Q: The target is a BadM/Rrf2 family transcriptional regulator from Frankia: MHLTQSTDLALRALMLTATREDRLTVRDLSKALDVPLTHMAKIVQRLQRLDLVVTVRGRTGGVLLAPGATQVTVGHIVRALEGTDEFVSCDGPPCPLRCACRLRPLLRRAQENFLVTLDEVTLAELTDEPAGELLRSLAPPVR

The starting nanobody, numbered sequentially, is: DVQLVESGGGLVQPGGSLRLSCAASESISSNNLMAWYRQGPGEQRELVAVIFSLDFTVYADSVKGRFTISRDNAKNMVYLLMSNLRPEDTAVYYCNRNDREPWGQGTQVTVSS

Co-folded model of the target and the binder:
């Protein structure tokens, strides 16, 4: 199973933001994660639409986690970013097995087990030491 | 801007229950973050509960297991059900949309023997 690049980058951006009390700019995140500024801006906009971050405009602006976001589970974040649709669709282009397929129920169960496993971990727990120290080293010093 | 009006506070004995209500002036959707905050005498305003997209909820450690945030989009209402109340829960309670201004007047909850 493979998370989209967008979801992977979104999780990394959330982890970086979670290690800070101050604001990080979109440019700071772009540099820390080594992705183009325009791509990071789209990621941040998506996170904002999902109520996971708050952005502040202006000279001292930046990105902050939404209230309580550090206690959101990784499974919730992945569901919000990927949606709740099946990872594998049998309803698209012709599949000769369709509703009789033993593979579809197995893959659906595997997908749910994957998400349930991610439900056991909060964003805050992803940033526990030693990961927290490494994450802070990727972004510019506070202020 | 959506205006939010808090109500349902009052005087209650320790161990009692209250349900706070937050009325929105406009429709709220399940995608809008809604939160309850409280501010005790001489204290900073603190986050109590948040309801996120897909109705995922988060609570401050001090209220977990006792408080429940919920919403009713058809009525444009957000609720905070408080049970097993303690004197340290005494505060003015505010609801907010995870933005900075404006704050409502709040509703006073007093837990006293």
């Amino acid at each position: 199973m493979h998370l989209t690049q967008s979801t992977d980058l979104a999780l990394r951006a959330l982890m970086l933001t979670a290690t800070r009390e101050d604001r990080l700019t979109v440019r700071d995140l772009s540099k820390a994660l080594d992705v183009p500024l325009t791509h990071m801006a789209k990621i941040v906009q998506r996170l904002q639409r999902l109520d996971l971050v708050v952005t502040v405009r202006g000279r001292t602006g930046g990105v902050l986690l939404a209230p309580g976001a550090t206690q959101v589970t990784v499974g919730h974040i992945v569901r919000a970013l990927e949606g709740t649709d099946e990872f594998v669709s049998c309803d698209g282009p012709p599949c000769p097995l369709r509703c009789a397929c033993r593979l579809r129920p197995l893959l659906r169960r595997a997908q749910e087990n994957f998400l349930v496993t991610l439900d056991e971990v909060t964003l805050a727990e992803l940033t526990d030491e030693p990961a927290g120290e490494l994450l802070r080293s990727l972004a510019p010093p506070v202020r | 801007d959506v205006q939010l009006v808090e109500s349902g506070g009052g005087l209650v004995q320790p161990g009692g229950s209250l349900r706070l209500s937050c009325a929105a002036s406009e429709s709220i959707s399940s995608n809008n973050l809604m939160a309850w905050y409280r501010q005790g005498p001489g204290e900073q305003r603190e986050l109590v509960a948040v309801i996120f997209s897909l109705d995922f909820t988060v609570y401050a450690d001090s209220v977990k297991g006792r408080f429940t945030i919920s919403r009713d989009n058809a009525k444009n209402m957000v609720y905070l059900l408080m049970s097993n109340l303690r004197p340290e829960d005494t505060a003015v309670y505010y609801c907010n949309r995870n933005d900075r201004e404006p704050w409502g007047q709040g509703t006073q909850v007093t837990v006293s023997s």

A: Every structure and binding outcome here is computed rather than measured.

Q: What does isoleucine in place of the nanobody's Phe52, in CDR2, do?

A: It is expected to hurt. Phe52 rests on the target's Gly68 and Val72, and the mutant has no reliable pose. A flat ring may fit against glycine better than a branched chain does.

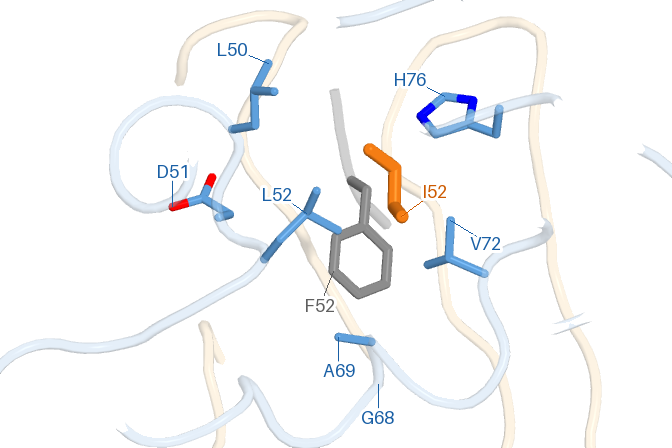
Isoleucine in place of Phe52 near target Gly68 and Val72, with the old side chain gray, the new orange and the target blue. These views use one predicted model apiece and draw its polar contacts as dashes; the discussion ignores those that don't recur across predictions.

Q: And tyrosine in place of Phe52, with glutamine in place of Leu54?

A: Predicted binding is reduced, and placement is again uncertain. Leu54 only grazes the target's His76 in the parent. Both changes add polarity, but their effects cannot be separated.

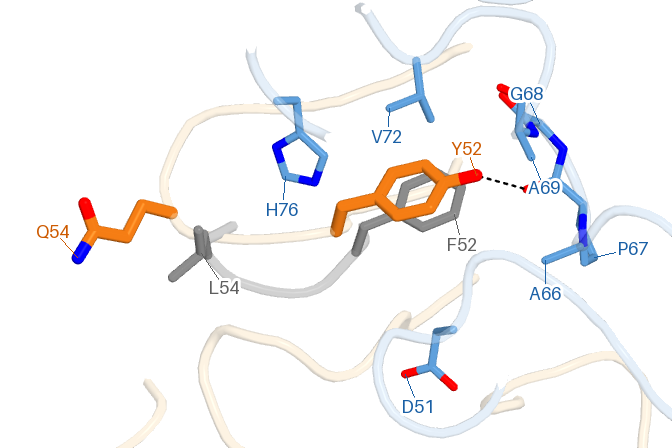
Tyrosine in place of Phe52 and glutamine in place of Leu54, near target Gly68, Val72 and His76.

Q: What about phenylalanine in place of Arg100, in CDR3?

A: This is predicted to improve binding, and it becomes the parent. Arginine skims target residues Val54, Thr55 and Val56, whereas the ring packs against Arg23, Val54, Val56 and Leu64. That largely greasy patch probably prefers a nonpolar partner.

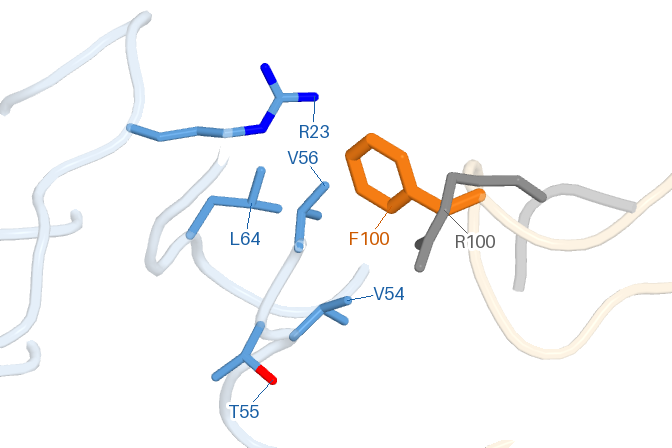
Phenylalanine in place of Arg100, near target Arg23, Val54, Val56 and Leu64.

Q: Leucine in place of Phe56, with isoleucine in place of Phe100?

A: Predicted binding is greatly reduced. The parent's Phe56, in CDR2, covers the target's Val72, Thr73 and His76. With both rings gone, no convincing pose emerges, and either loss could be responsible.

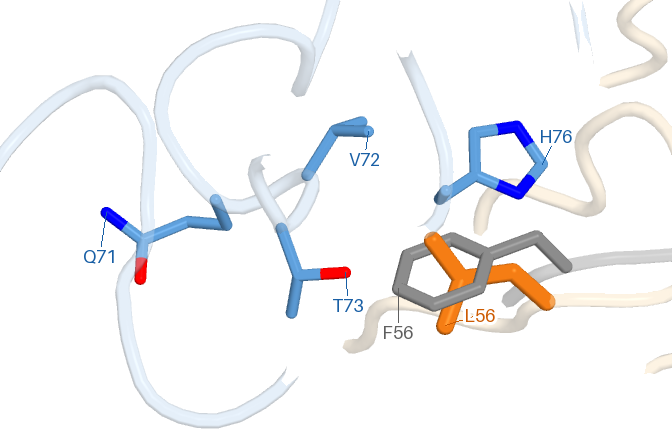
Leucine in place of Phe56, near target Val72, Thr73 and His76.

Q: In CDR1, histidine in place of Asn32 and alanine in place of Leu33?

A: The pair is expected to help greatly and is carried forward. Alanine keeps the packing and backbone hydrogen bond to the target's Asp51, while histidine only brushes Arg49 and Asp51. Elsewhere, the nanobody's Asn31 gains contact with target Leu50, Phe52 reaches target Leu52, and Ser53 hydrogen-bonds to target His76. Perhaps the nanobody settles closer, though neither change can be credited alone.

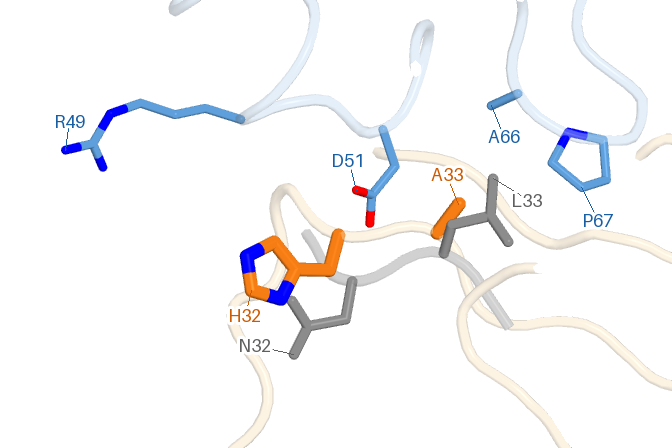
Histidine in place of Asn32 and alanine in place of Leu33, near target Arg49 and Asp51.

Q: Tyrosine in place of Phe56, plus methionine in place of Asn98 in CDR3?

A: Together they are predicted to impair binding. Tyrosine keeps the ring's contacts and adds a hydrogen bond to the target's Gln71 backbone. Methionine touches target Asp51 and Ala66 as well as the Pro67 that asparagine meets. These gains leave the decline unexplained.

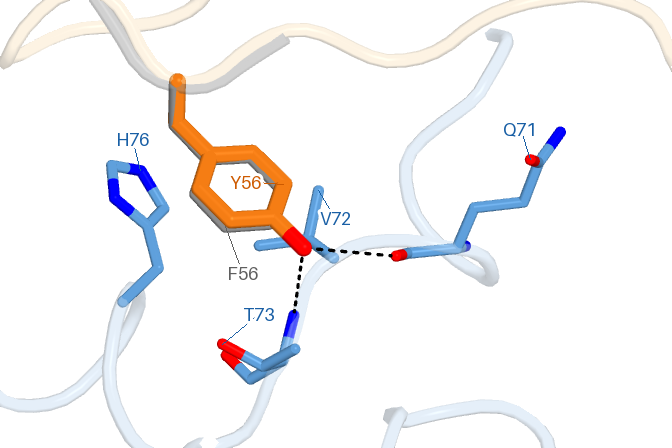
Tyrosine in place of Phe56, near target Gln71, Val72, Thr73 and His76.

Q: How about isoleucine in place of Phe56 and asparagine in place of Asp99?

A: Predicted binding is reduced. On the target, isoleucine keeps His76 but loses Val72 and Thr73. Asn99 sits more firmly on target Pro67, and Phe52 gains target Ala69, but that may not offset the ring's lost coverage.

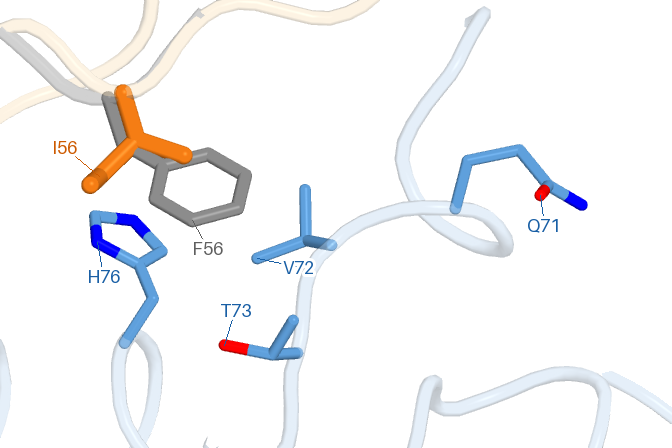
Isoleucine in place of Phe56, near target Val72, Thr73 and His76.

Q: Asparagine in place of Ser53, with proline in place of Arg97?

A: This is expected to hurt badly. Asparagine preserves the hydrogen bond to target His76, but proline gives up arginine's salt bridge to target Asp51 and may distort CDR3. The nanobody's Asn31 and Leu54 also slip off target Leu50 and His76, respectively.

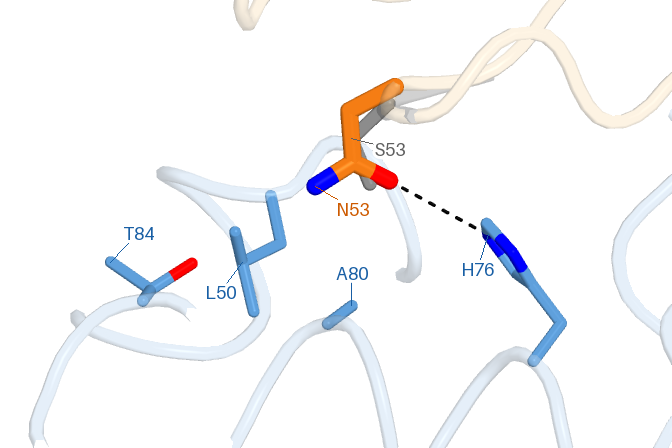
Asparagine in place of Ser53, near target His76 and Ala80.

Q: Tyrosine in place of Leu54, and alanine in place of Val58?

A: Predicted binding is sharply reduced. Leucine lies against the target's helical His76 and Arg79, while the bulkier tyrosine meets Ala80 instead. Ala58 still touches target Gln71, now joined by Phe56. The contacts made by Asn31 and Ser53 disappear, suggesting a shifted fit.

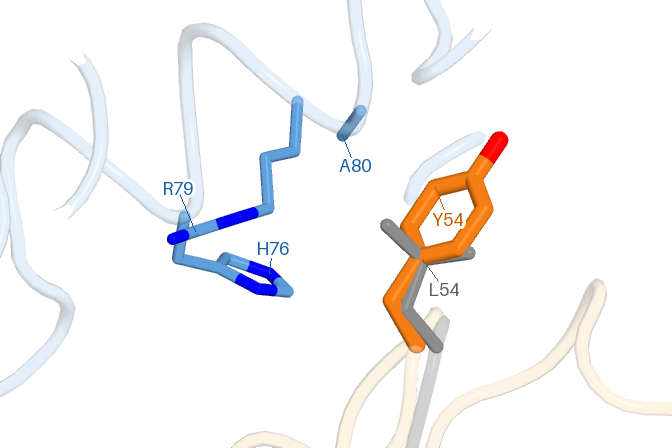
Tyrosine in place of Leu54, near target His76, Arg79 and Ala80.

Q: Leucine in place of Asn31, with methionine in place of Phe52?

A: These are predicted to impair binding severely, leaving no dependable pose. In the parent, Asn31 meets target Leu50, and Phe52 spans target Leu52, Gly68 and Val72. Flexible methionine may be a poor substitute for the ring, though leucine could contribute.

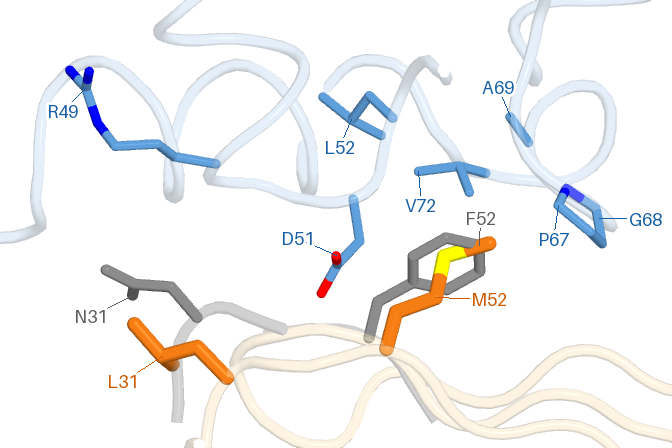
Leucine in place of Asn31 and methionine in place of Phe52, near target Asp51, Leu52, Gly68 and Val72.

Q: What does methionine in place of Asn98 do alone?

A: It is expected to hurt, despite again extending from the target's Pro67 to Asp51 and Ala66. A nonpolar chain beside charged Asp51 may be unfavorable. This change could also account for the earlier decline alongside Tyr56.

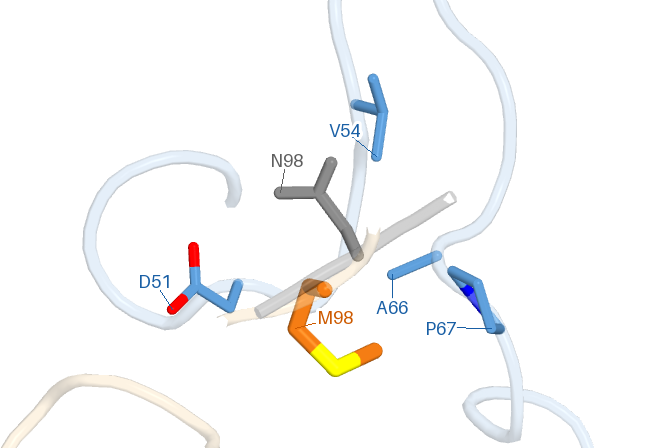
Methionine in place of Asn98, near target Asp51, Ala66 and Pro67.

Q: Proline in place of Phe56, with tryptophan in place of Asp99?

A: Predicted binding is much reduced, and the pose is unresolved. Proline removes the ring covering target Val72, Thr73 and His76, while tryptophan adds bulk where aspartate hardly reaches target Pro67. Either could disrupt the fit.

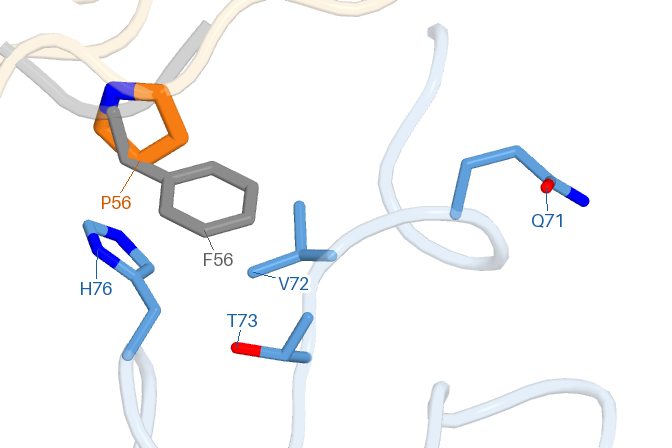
Proline in place of Phe56, near target Val72, Thr73 and His76.

Q: And leucine in place of Val58?

A: That alone is predicted to impair binding greatly. Valine sits against the target's Gln71, but the mutant cannot be placed with confidence. There may be no room for a longer chain.

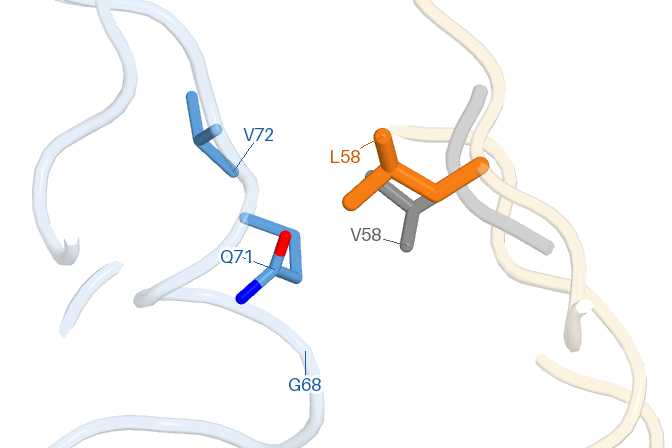
Leucine in place of Val58, near target Gly68, Gln71 and Val72.

Q: Glycine in place of Asn31, with asparagine in place of His32?

A: The combination is expected to hurt. Glycine makes only glancing contact with target Leu50 and its neighbors. Asn32 gains a hydrogen bond to target Asp51, but the nanobody's Arg97 loses its salt bridge there, possibly a poor trade.

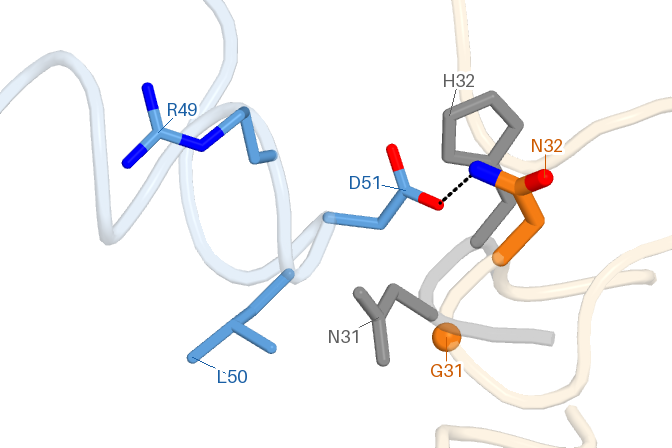
Glycine in place of Asn31 and asparagine in place of His32, near target Arg49, Leu50 and Asp51.

Q: Tyrosine in place of His32, and isoleucine in place of Phe100?

A: Predicted binding is improved, and both changes are kept. Like histidine, tyrosine just grazes target Arg49 and Asp51. Phe100 touches only target Val54 in this parent, and isoleucine has no consistent partner. The benefit may be indirect, as the nanobody's Asn98 leaves target Pro67 and hydrogen-bonds to Asp51.

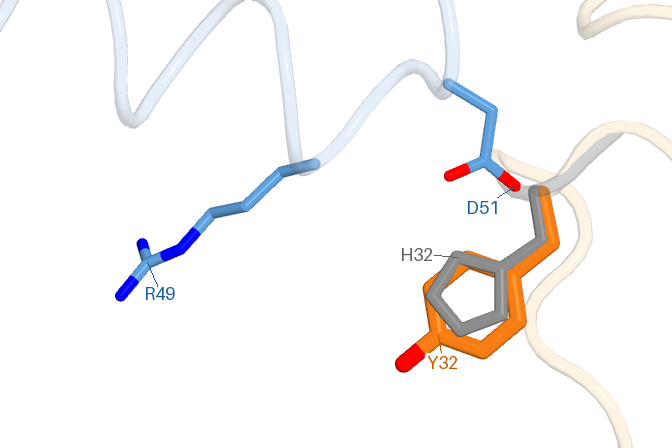
Tyrosine in place of His32, near target Arg49 and Asp51.

Q: Which design is best overall?

A: That last mutant, with a confidently modelled interface and predicted binding greatly improved over the start: DVQLVESGGGLVQPGGSLRLSCAASESISSNYAMAWYRQGPGEQRELVAVIFSLDFTVYADSVKGRFTISRDNAKNMVYLLMSNLRPEDTAVYYCNRNDIEPWGQGTQVTVSS

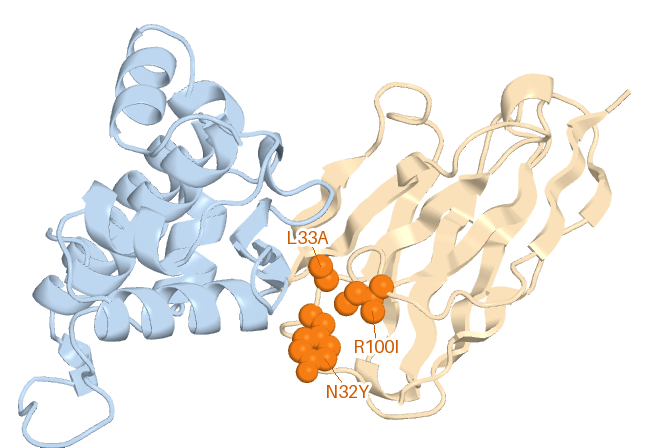
The final complex, with the target pale blue, the nanobody pale orange and side chains that differ from the start as orange spheres.

Q: What does this target want from a binder?

A: The predictions favor polar partners around the target's Asp51: a salt bridge from Arg97, and hydrogen bonds from Asn98 and the backbone of Ala33. Nearby, Asn31 meets target Leu50, and framework Leu47 rests on target Pro67.

In CDR2 they favor nonpolar side chains: Phe52 over target Leu52, Gly68 and Val72, Phe56 over Val72, Thr73 and His76, Leu54 against His76 and Arg79, and compact Val58 against Gln71. Position 100 does better with phenylalanine than arginine, yet needs no ring in the final design.

They disfavor isoleucine at 52, leucine at 58 and methionine at 98. Replacing Phe56, Leu54 or Arg97 also looks risky, though that evidence comes only from paired changes.